# Redesigning a minibinder against a dehydratase

The target was a dehydratase from Hyphomicrobiales.

Target sequence: MSDQSYFELLQPGIVTQIGSHTFERREVIDFATKYDPQPFHLSDDAAKNSLFGGLCASGWHTASVWMRLNVDNGRAALIEALNYKGPPPVTGISPGVRNIRWTHPVFVGDTIRYQNTTTDKRPMASRPGWGIASSKAEGFNQDGKLVFTQEGSLFLRVD

Starting binder: SEVDISDLDDNELSMLALAIMLAYAIETSGGNFSDEEREYAEEGLKMLQSMSPKQRKAFFRKMSS

Structure prediction before any mutation:
Amino acid sequence: MSDQSYFELLQPGIVTQIGSHTFERREVIDFATKYDPQPFHLSDDAAKNSLFGGLCASGWHTASVWMRLNVDNGRAALIEALNYKGPPPVTGISPGVRNIRWTHPVFVGDTIRYQNTTTDKRPMASRPGWGIASSKAEGFNQDGKLVFTQEGSLFLRVD
Amino acid sequence: SEVDISDLDDNELSMLALAIMLAYAIETSGGNFSDEEREYAEEGLKMLQSMSPKQRKAFFRKMSS
């Protein structure tokens, strides 16, 4: 009878778990070498003398793992949480990310659990048939400590 | 001359951050990515790689504040 679209089913407050990742020593060093070569991401000696006090992952590494997990698992997790049965949602390009915060170091050996929370949805008057969904991403270490947050948006069809 | 991170507006910083994260996802994900996504990530990675270590530190601090 009534077939709600993916956009209609979205609502603020829905939380989805998109996966976990353990930050191993080799990958932490390899990522930093390629993307963020700061001494405290590359060697134990430099890291001991830093404000972090131990070898830790680049904040970019932490955020990038979120992107991988989001691409791999994010849509499916939300489809399941919404109990959505229709055709795959049609999405547009993201307008970017905002308010990226690294609130606690991610040390070698830490396991970070990532989740997304839908925070808003609105139809776009300027682009009929399209809407924008907003979300918050969060990462927590094995002790439940928040290590990462950011805000993002995604354009999607409303129908 | 050095790229002055303070000259990038919030949209440019946001796009660069997204490009770096996408570059990682392309290398590590089992999923398929469009030519447009690959080009976007490549352009962002090139910009990051053109920065001096000082400029990269400044970018990191600005995105983490």
């Amino acid at each position: 009878m009534s077939d709600q679209s993916y956009f209609e089913l979205l609502q603020p407050g829905i939380v989805t778990q998109i996966g976990s990742h353990t930050f191993e020593r080799r990958e932490v060093i390899d990522f930093a070498t390629k993307y963020d070569p700061q001494p405290f991401h590359l060697s134990d000696d430099a890291a001991k003398n830093s404000l972090f006090g131990g070898l830790c992952a680049s904040g970019w590494h932490t955020a990038s793992v979120w992107m991988r997990l989001n691409v791999d698992n994010g849509r499916a997790a939300l489809i399941e949480a919404l109990n959505y049965k229709g055709p795959p949602p049609v999405t547009g390009i993201s307008p970017g990310v905002r308010n990226i915060r690294w609130t606690h170091p991610v040390f070698v050996g830490d396991t970070i659990r990532y989740q997304n929370t839908t925070t808003d949805k609105r139809p776009m008057a300027s682009r009929p048939g399209w809407g924008i969904a907003s979300s918050k991403a969060e990462g927590f270490n094995q002790d439940g400590k928040l290590v990462f947050t950011q805000e993002g948006s995604l354009f999607l069809r409303v129908d | 001359s050095e790229v002055d991170i303070s000259d990038l507006d919030d949209n440019e910083l946001s796009m660069l951050a997204l490009a770096i994260m996408l570059a990682y996802a392309i290398e590590t994900s089992g999923g398929n990515f469009s030519d447009e996504e690959r080009e976007y990530a490549e352009e962002g990675l090139k910009m990051l790689q053109s920065m001096s270590p000082k400029q990269r530190k400044a970018f990191f601090r600005k995105m983490s504040s």

Every structure and every verdict on binding here came from prediction, and nothing was measured.

## Round 1

We began with F33V/F60V, and predicted binding was essentially unchanged. In the binder's loop, F33 had rested against target V71, a contact the shorter valine did not hold. On the third helix, V60 still reached target W60 and W102, as the phenylalanine had. Smaller hydrophobic side chains seemed tolerable here, but the starting design remained our baseline.

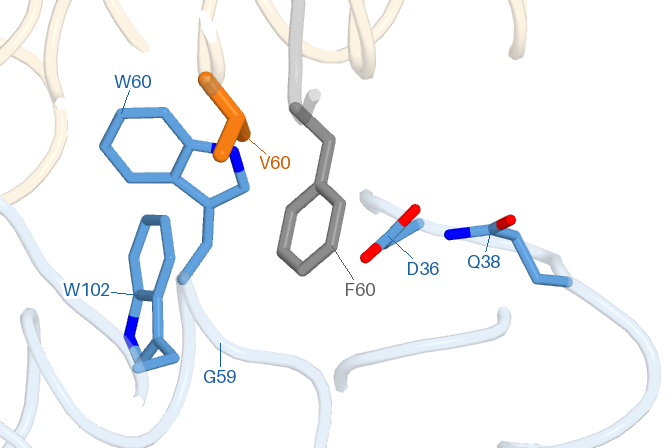
F60V near target W60 and W102, with the old side chain gray, the new one orange and target residues blue. Throughout, dashed lines are the polar contacts of just the one model drawn; the description keeps to bonds found in a majority of the models.

## Round 2

R56F/S64V was predicted to weaken binding. Binder R56, on the third helix, had leaned on target P37, while S64 in the tail grazed target I100 and W102. Both polar side chains became hydrophobic, and the variant could not be placed reliably on the target, so we could not tell which change mattered. The baseline stood.

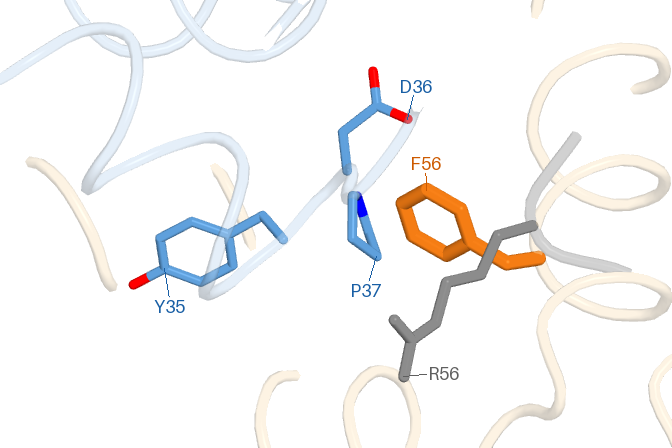
R56F beside target Y35, D36 and P37.

## Round 3

The calculation disfavored N11L/A25G/F59M. On the binder's first helix, L11 only skimmed target P95, as asparagine had. But A25 had nestled against target M67 and R68, and glycine left just a faint touch on R68. M59 lost the phenylalanine's contact with target W60, and binder M63 slipped off target I100. Thinner packing on two helices probably explained the setback, and we kept the baseline.

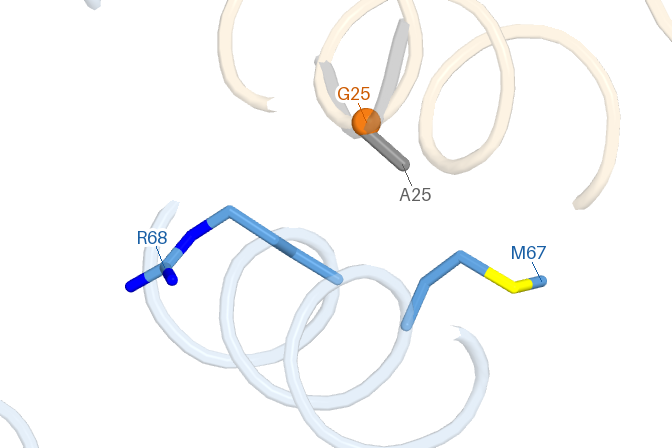
A25G facing target M67 and R68.

## Round 4

With Y24Q/F33Y/F59L, predicted binding was sharply reduced, and no trustworthy pose emerged. Look at what binder Y24 had been doing: its ring lay among target F31, H61, S64, V65 and R68. Glutamine has no such broad, flat surface, which made it a natural suspect. Still, binder F33 on target V71 and binder F59 on target W60 had also been replaced, so the cause stayed open. The variant was dropped.

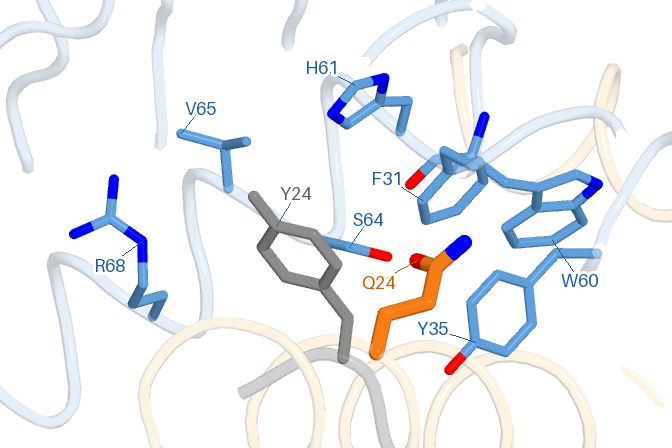
Y24Q, laid onto the earlier design's pose, among target F31, H61, S64, V65 and R68.

## Round 5

L18V/Q49E left predicted binding about where it was. On the binder's first helix, L18 had touched target M67 and G96; valine exchanged M67 for target V97. On the second helix, E49 lost the glutamine's slight contact with target K34, despite the opposite charges. Neither change was carried forward from this round.

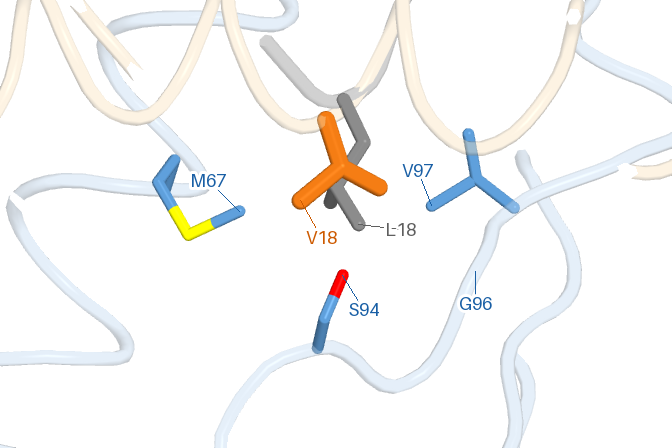
L18V near target M67, G96 and V97.

## Round 6

L18V came back in L18V/L48F, and this pair was predicted to bind more tightly. Binder V18 again sat against target G96 and V97. On the second helix, L48 had contacted target Y35, whereas the phenylalanine reached target W60. Since L18V had brought no gain with its previous partner, the new aromatic contact was the likelier source, though L48F was never tried alone. This became the baseline.

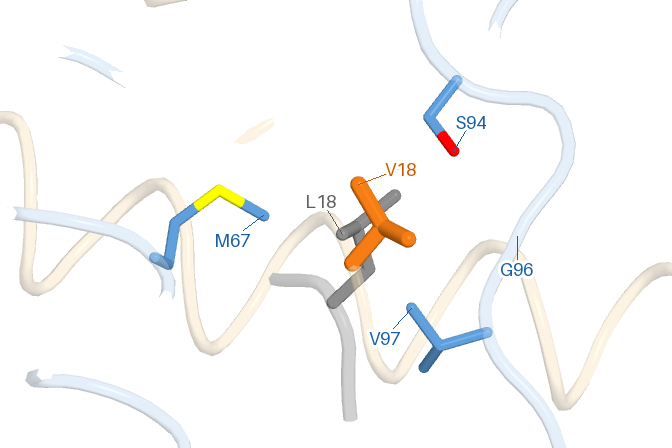
L18V with target M67, S94, G96 and V97.

## Round 7

Next came R56Y/S64Y, which was predicted to bind more weakly. Binder R56 had only brushed target Y35; the tyrosine lay against target D36 and W60 and hydrogen-bonded to D36. In the tail, Y64 turned a glancing approach into packing with target I100 and W102. So the interface looked richer, and the contacts did not explain the result. We stayed with the baseline.

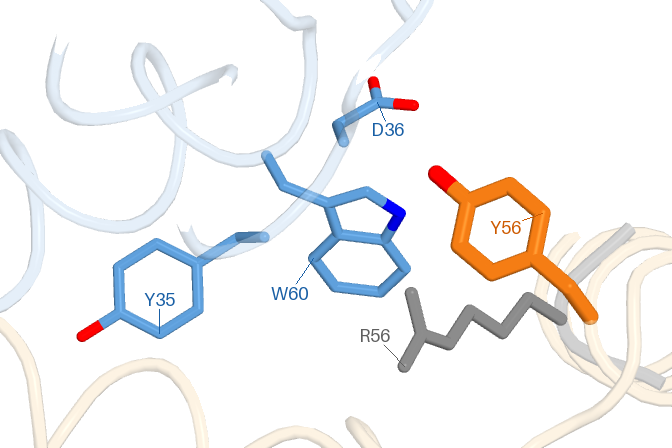
R56Y beside target Y35, D36 and W60.

## Round 8

E27G/G31D was strongly disfavored by the calculation, which found no convincing placement for it. Binder E27, on the first helix, had formed a salt bridge with target K34 and a hydrogen bond with target Y35. Glycine can make neither side-chain interaction and tends to loosen helices. Binder G31 had no lasting contact, but an aspartate there may have been unwelcome near target D72. Both changes were discarded.

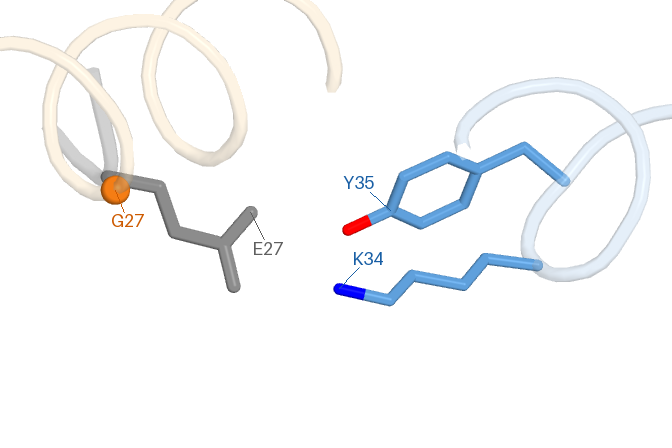
E27G opposite target K34 and Y35.

## Round 9

For V18S/S65T, predicted binding held level. Binder S18 kept target G96 but let go of V97, while binder M21 gained a contact with target W60. At the binder's tip, position 65 merely shifted its light touch from target N99 to R101. A small polar residue thus appeared acceptable at position 18, and the baseline stayed.

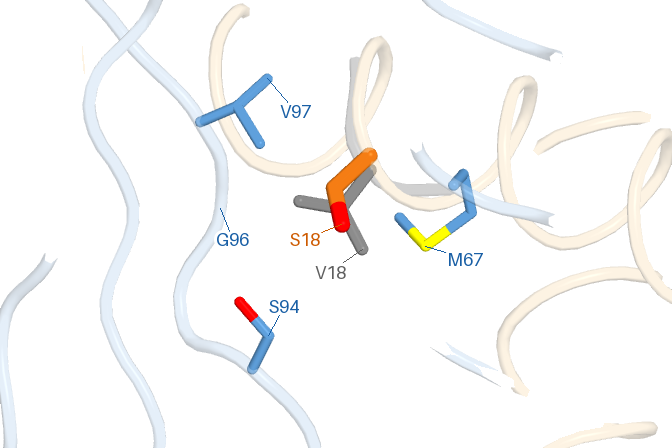
V18S near target G96 and V97.

## Round 10

L22R/E27A/S65A reduced predicted binding. Binder positions 22 and 65 stayed on the fringe, the former near target M67, the latter near target N99 and now R101. Alanine at 27, however, gave up the bonds to target K34 and Y35, and binder Y24 lost target R68. Alanine suits a helix, so this result, together with round 8, hinted that the glutamate's polar interactions mattered. Nothing was kept.

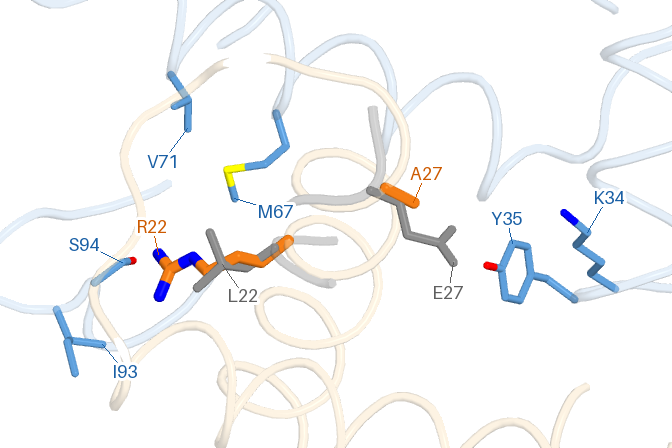
E27A and L22R, with target K34, Y35, M67 and V71.

## Round 11

M15Q/G31R was predicted to strengthen binding. Binder Q15 skimmed target P95 and G96, just as methionine had. The visible difference was in the loop, where R31 laid its long side chain against target V71, which glycine had not engaged. Binder E36 also picked up target I93. The added reach plausibly helped, though the two changes were not separated. Both entered the baseline.

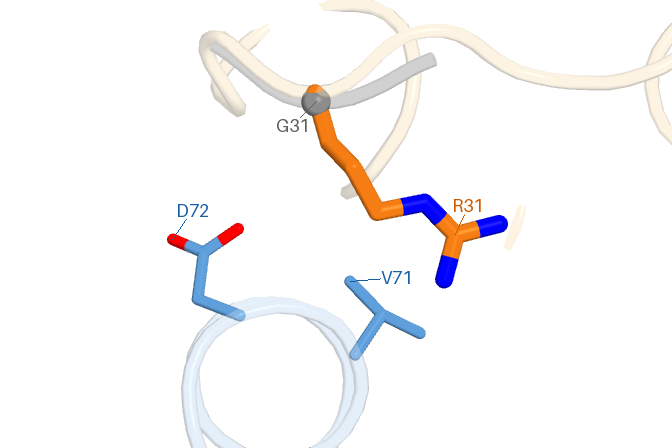
G31R next to target V71 and D72.

## Round 12

R31K/A58E made no real difference to predicted binding. Binder K31 retained target V71 and also touched D72, while position 58 on the third helix stayed out of contact. Either long, positive side chain seemed to serve beside this hydrophobic and acidic pair. We held on to the baseline and its arginine.

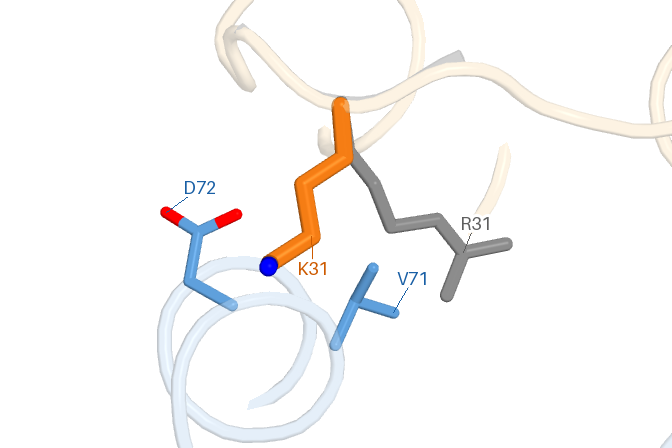
R31K alongside target V71 and D72.

## Round 13

With Y40F/Q49E/K57Q, predicted binding improved. On the binder's second helix, F40 lay against target I93 as tyrosine had, and E49 came faintly within reach of target K34. On the third, Q57 grazed target D36 as well as the Q38 that lysine had approached. Shedding a hydroxyl beside an isoleucine may have helped, but such subtle differences identified no single cause. All three joined the baseline.

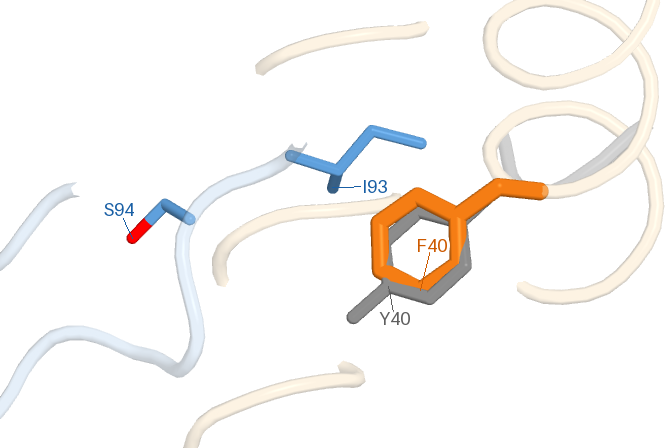
Y40F near target I93 and S94.

## Round 14

E37Q/L45E, both on the binder's second helix, was predicted to weaken binding. Q37 lost the glutamate's contact with target I93. L45 had rested on target Y35, and its replacement hydrogen-bonded to that tyrosine and formed a salt bridge with target K34. Charged groups pay a price for leaving water, so the new bonds may not have made up for the lost packing. We set the pair aside.

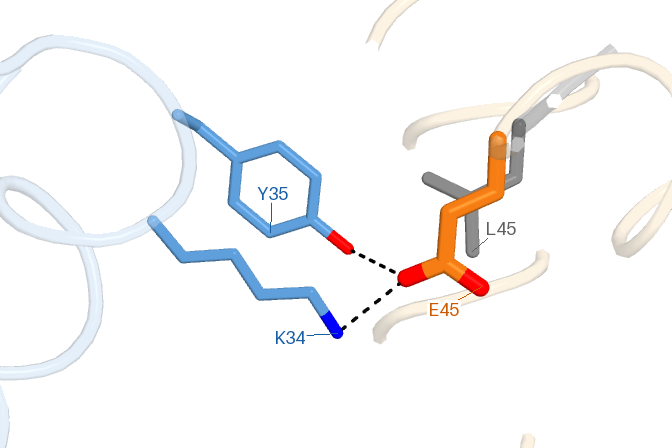
L45E facing target K34 and Y35.

## Round 15

The calculation also disfavored S14N/V18L. Binder S14 had hydrogen-bonded to the backbone of target V97; asparagine touched that residue without making the bond. L18 kept target S94 and G96 but lost V97. Farther off, binder R31 left target V71, and binder E37 and F40 left target I93. The two larger side chains may have shifted how the binder sat, and the baseline was retained.

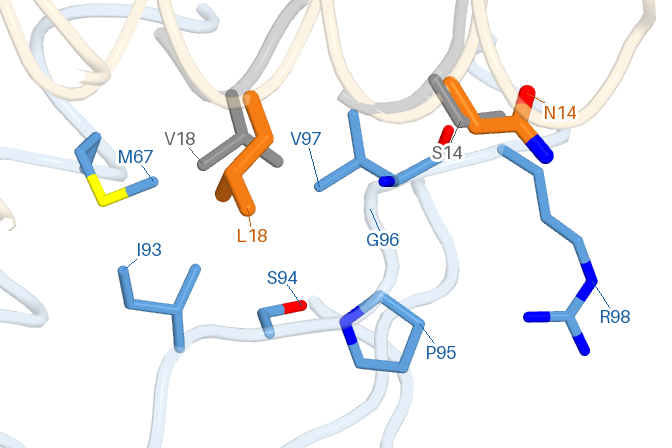
V18L and S14N along target S94, P95, G96 and V97.

## Round 16

Predicted binding was unmoved by D4L/I20L/D35K. These binder positions, in the opening loop, first helix and second helix, had no persistent contact with the target before or after. That probably explained why even a charge reversal passed unnoticed. The baseline carried on.

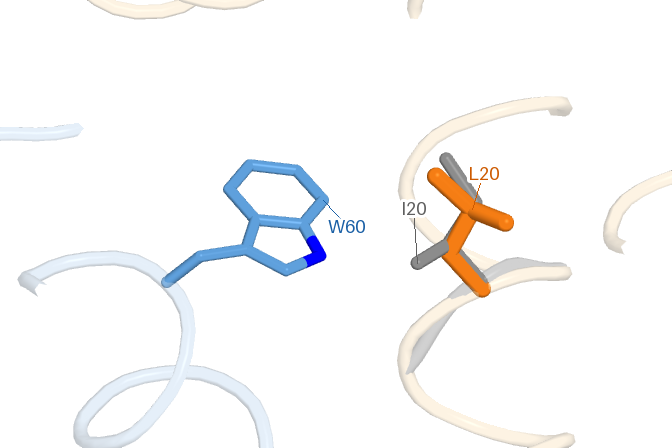
I20L, shown with target W60.

## Round 17

E36N/R56S/S64E was predicted to bind far more weakly. Binder N36 barely reached target I93, where glutamate had packed. S56 lost the arginine's hydrogen bond to the backbone of target Y35, and binder F59 came away from target W60. Binder E64 kept target W102 and added a backbone hydrogen bond to target R101, apparently too little to compensate. Every variant replacing R56 had fared worse, though always with position 64 changed too. We kept none of this.

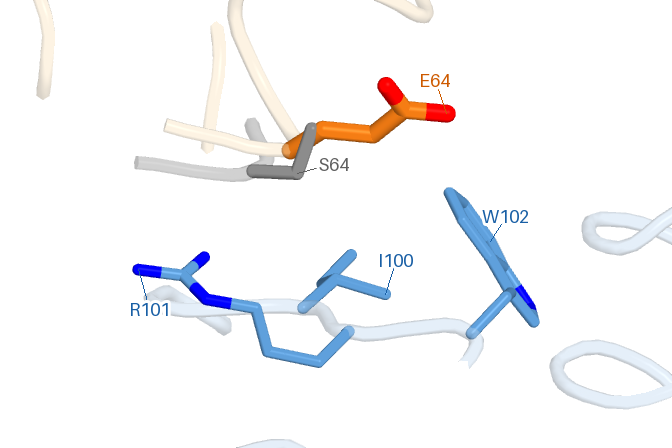
S64E beside target I100, R101 and W102.

## Round 18

L22V/F48M/F60M also cut predicted binding steeply. Binder V22 settled closer to target M67, but F48, which in this baseline rested on target Y35, became a methionine that hardly met it. Binder M60 kept target W60 and traded D36 for W102. Binder V18 lost target S94, and binder E36 and E37 lost target I93. Since a smaller residue at 60 had been tolerated in round 1, losing the ring at 48 was a plausible cause. The baseline stood.

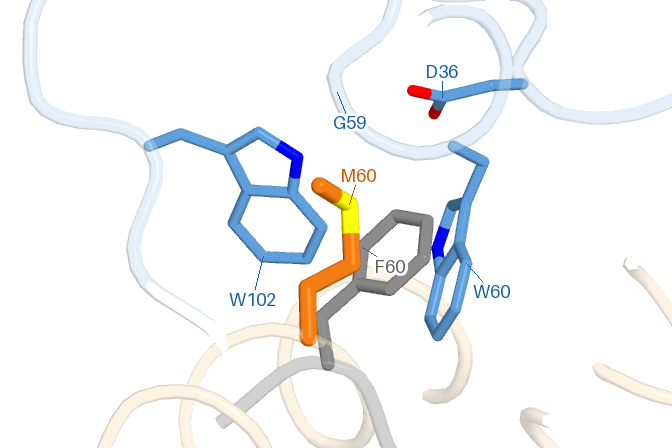
F60M among target D36, W60 and W102.

## Round 19

V18I/F60N was predicted to weaken binding. Binder I18 exchanged target S94 for M67, and binder Q15 gained hydrogen bonds to the backbone of target S94 and P95, while binder E36 lost target I93. Binder N60 offered target W60 a hydrogen bond in place of phenylalanine's packing. That tryptophan may prefer a nonpolar neighbor, although the isoleucine could also have contributed. The variant was not adopted.

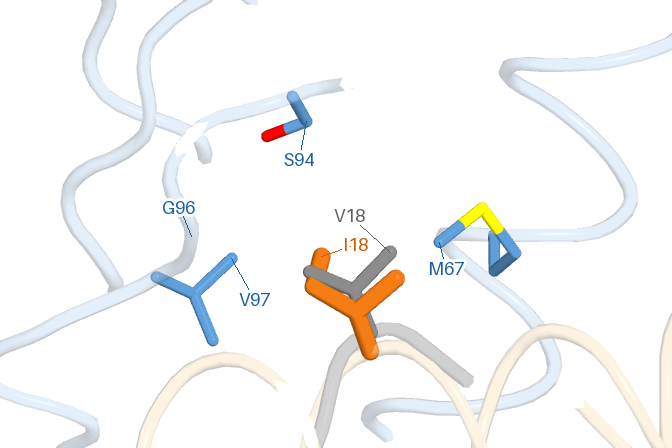
V18I near target M67, S94, G96 and V97.

## What this target wants

The best design was the baseline from round 13. It carried M15Q/L18V/G31R/Y40F/L48F/Q49E/K57Q and was predicted to bind far more tightly than the start, with a confidently modelled interface.

Final binder: SEVDISDLDDNELSQLAVAIMLAYAIETSGRNFSDEEREFAEEGLKMFESMSPKQRQAFFRKMSS

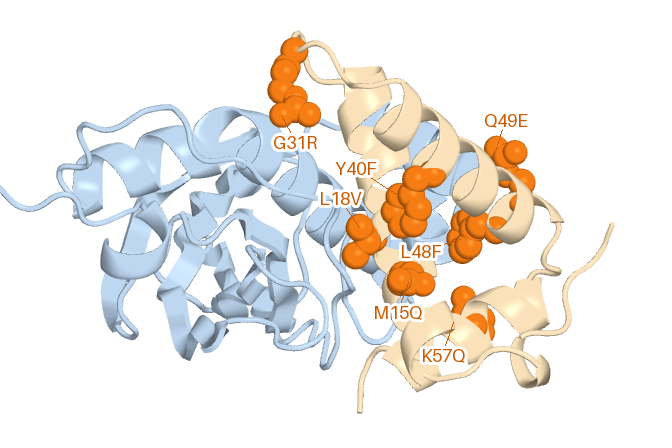
The final complex, with the target pale blue, the binder pale orange and side chains that differ from the start as orange spheres.

So what did the predictions favor? Because changes came in groups, these preferences remain inferences. The binder's first helix formed the center of the interface: a small S14 bonded to the backbone of target V97, a compact residue at 18 beside target G96, M21 and A25 against target M67, and aromatic Y24 among target F31, H61, S64, V65 and R68. Glutamate was favored at binder position 27, although its bonds to target K34 and Y35 were not among the final contacts.

Around that center, the predictions favored a long, positive side chain at binder position 31 by target V71, and binder E36, E37 and F40 around target I93. Target Y35 was best served by hydrophobic L45 and aromatic F48 from the binder, with R56 bonding to its backbone. Binder F59, F60 and M63 gave target W60 a nonpolar cover.

The calculation disfavored variants that put glycine into the first helix, replaced binder Y24, E27 or R56, or traded hydrophobic packing at target Y35 and W60 for polar bonds. New hydrogen bonds and salt bridges were not enough on their own, and the designs predicted to improve kept the central packing while adjusting the residues around it.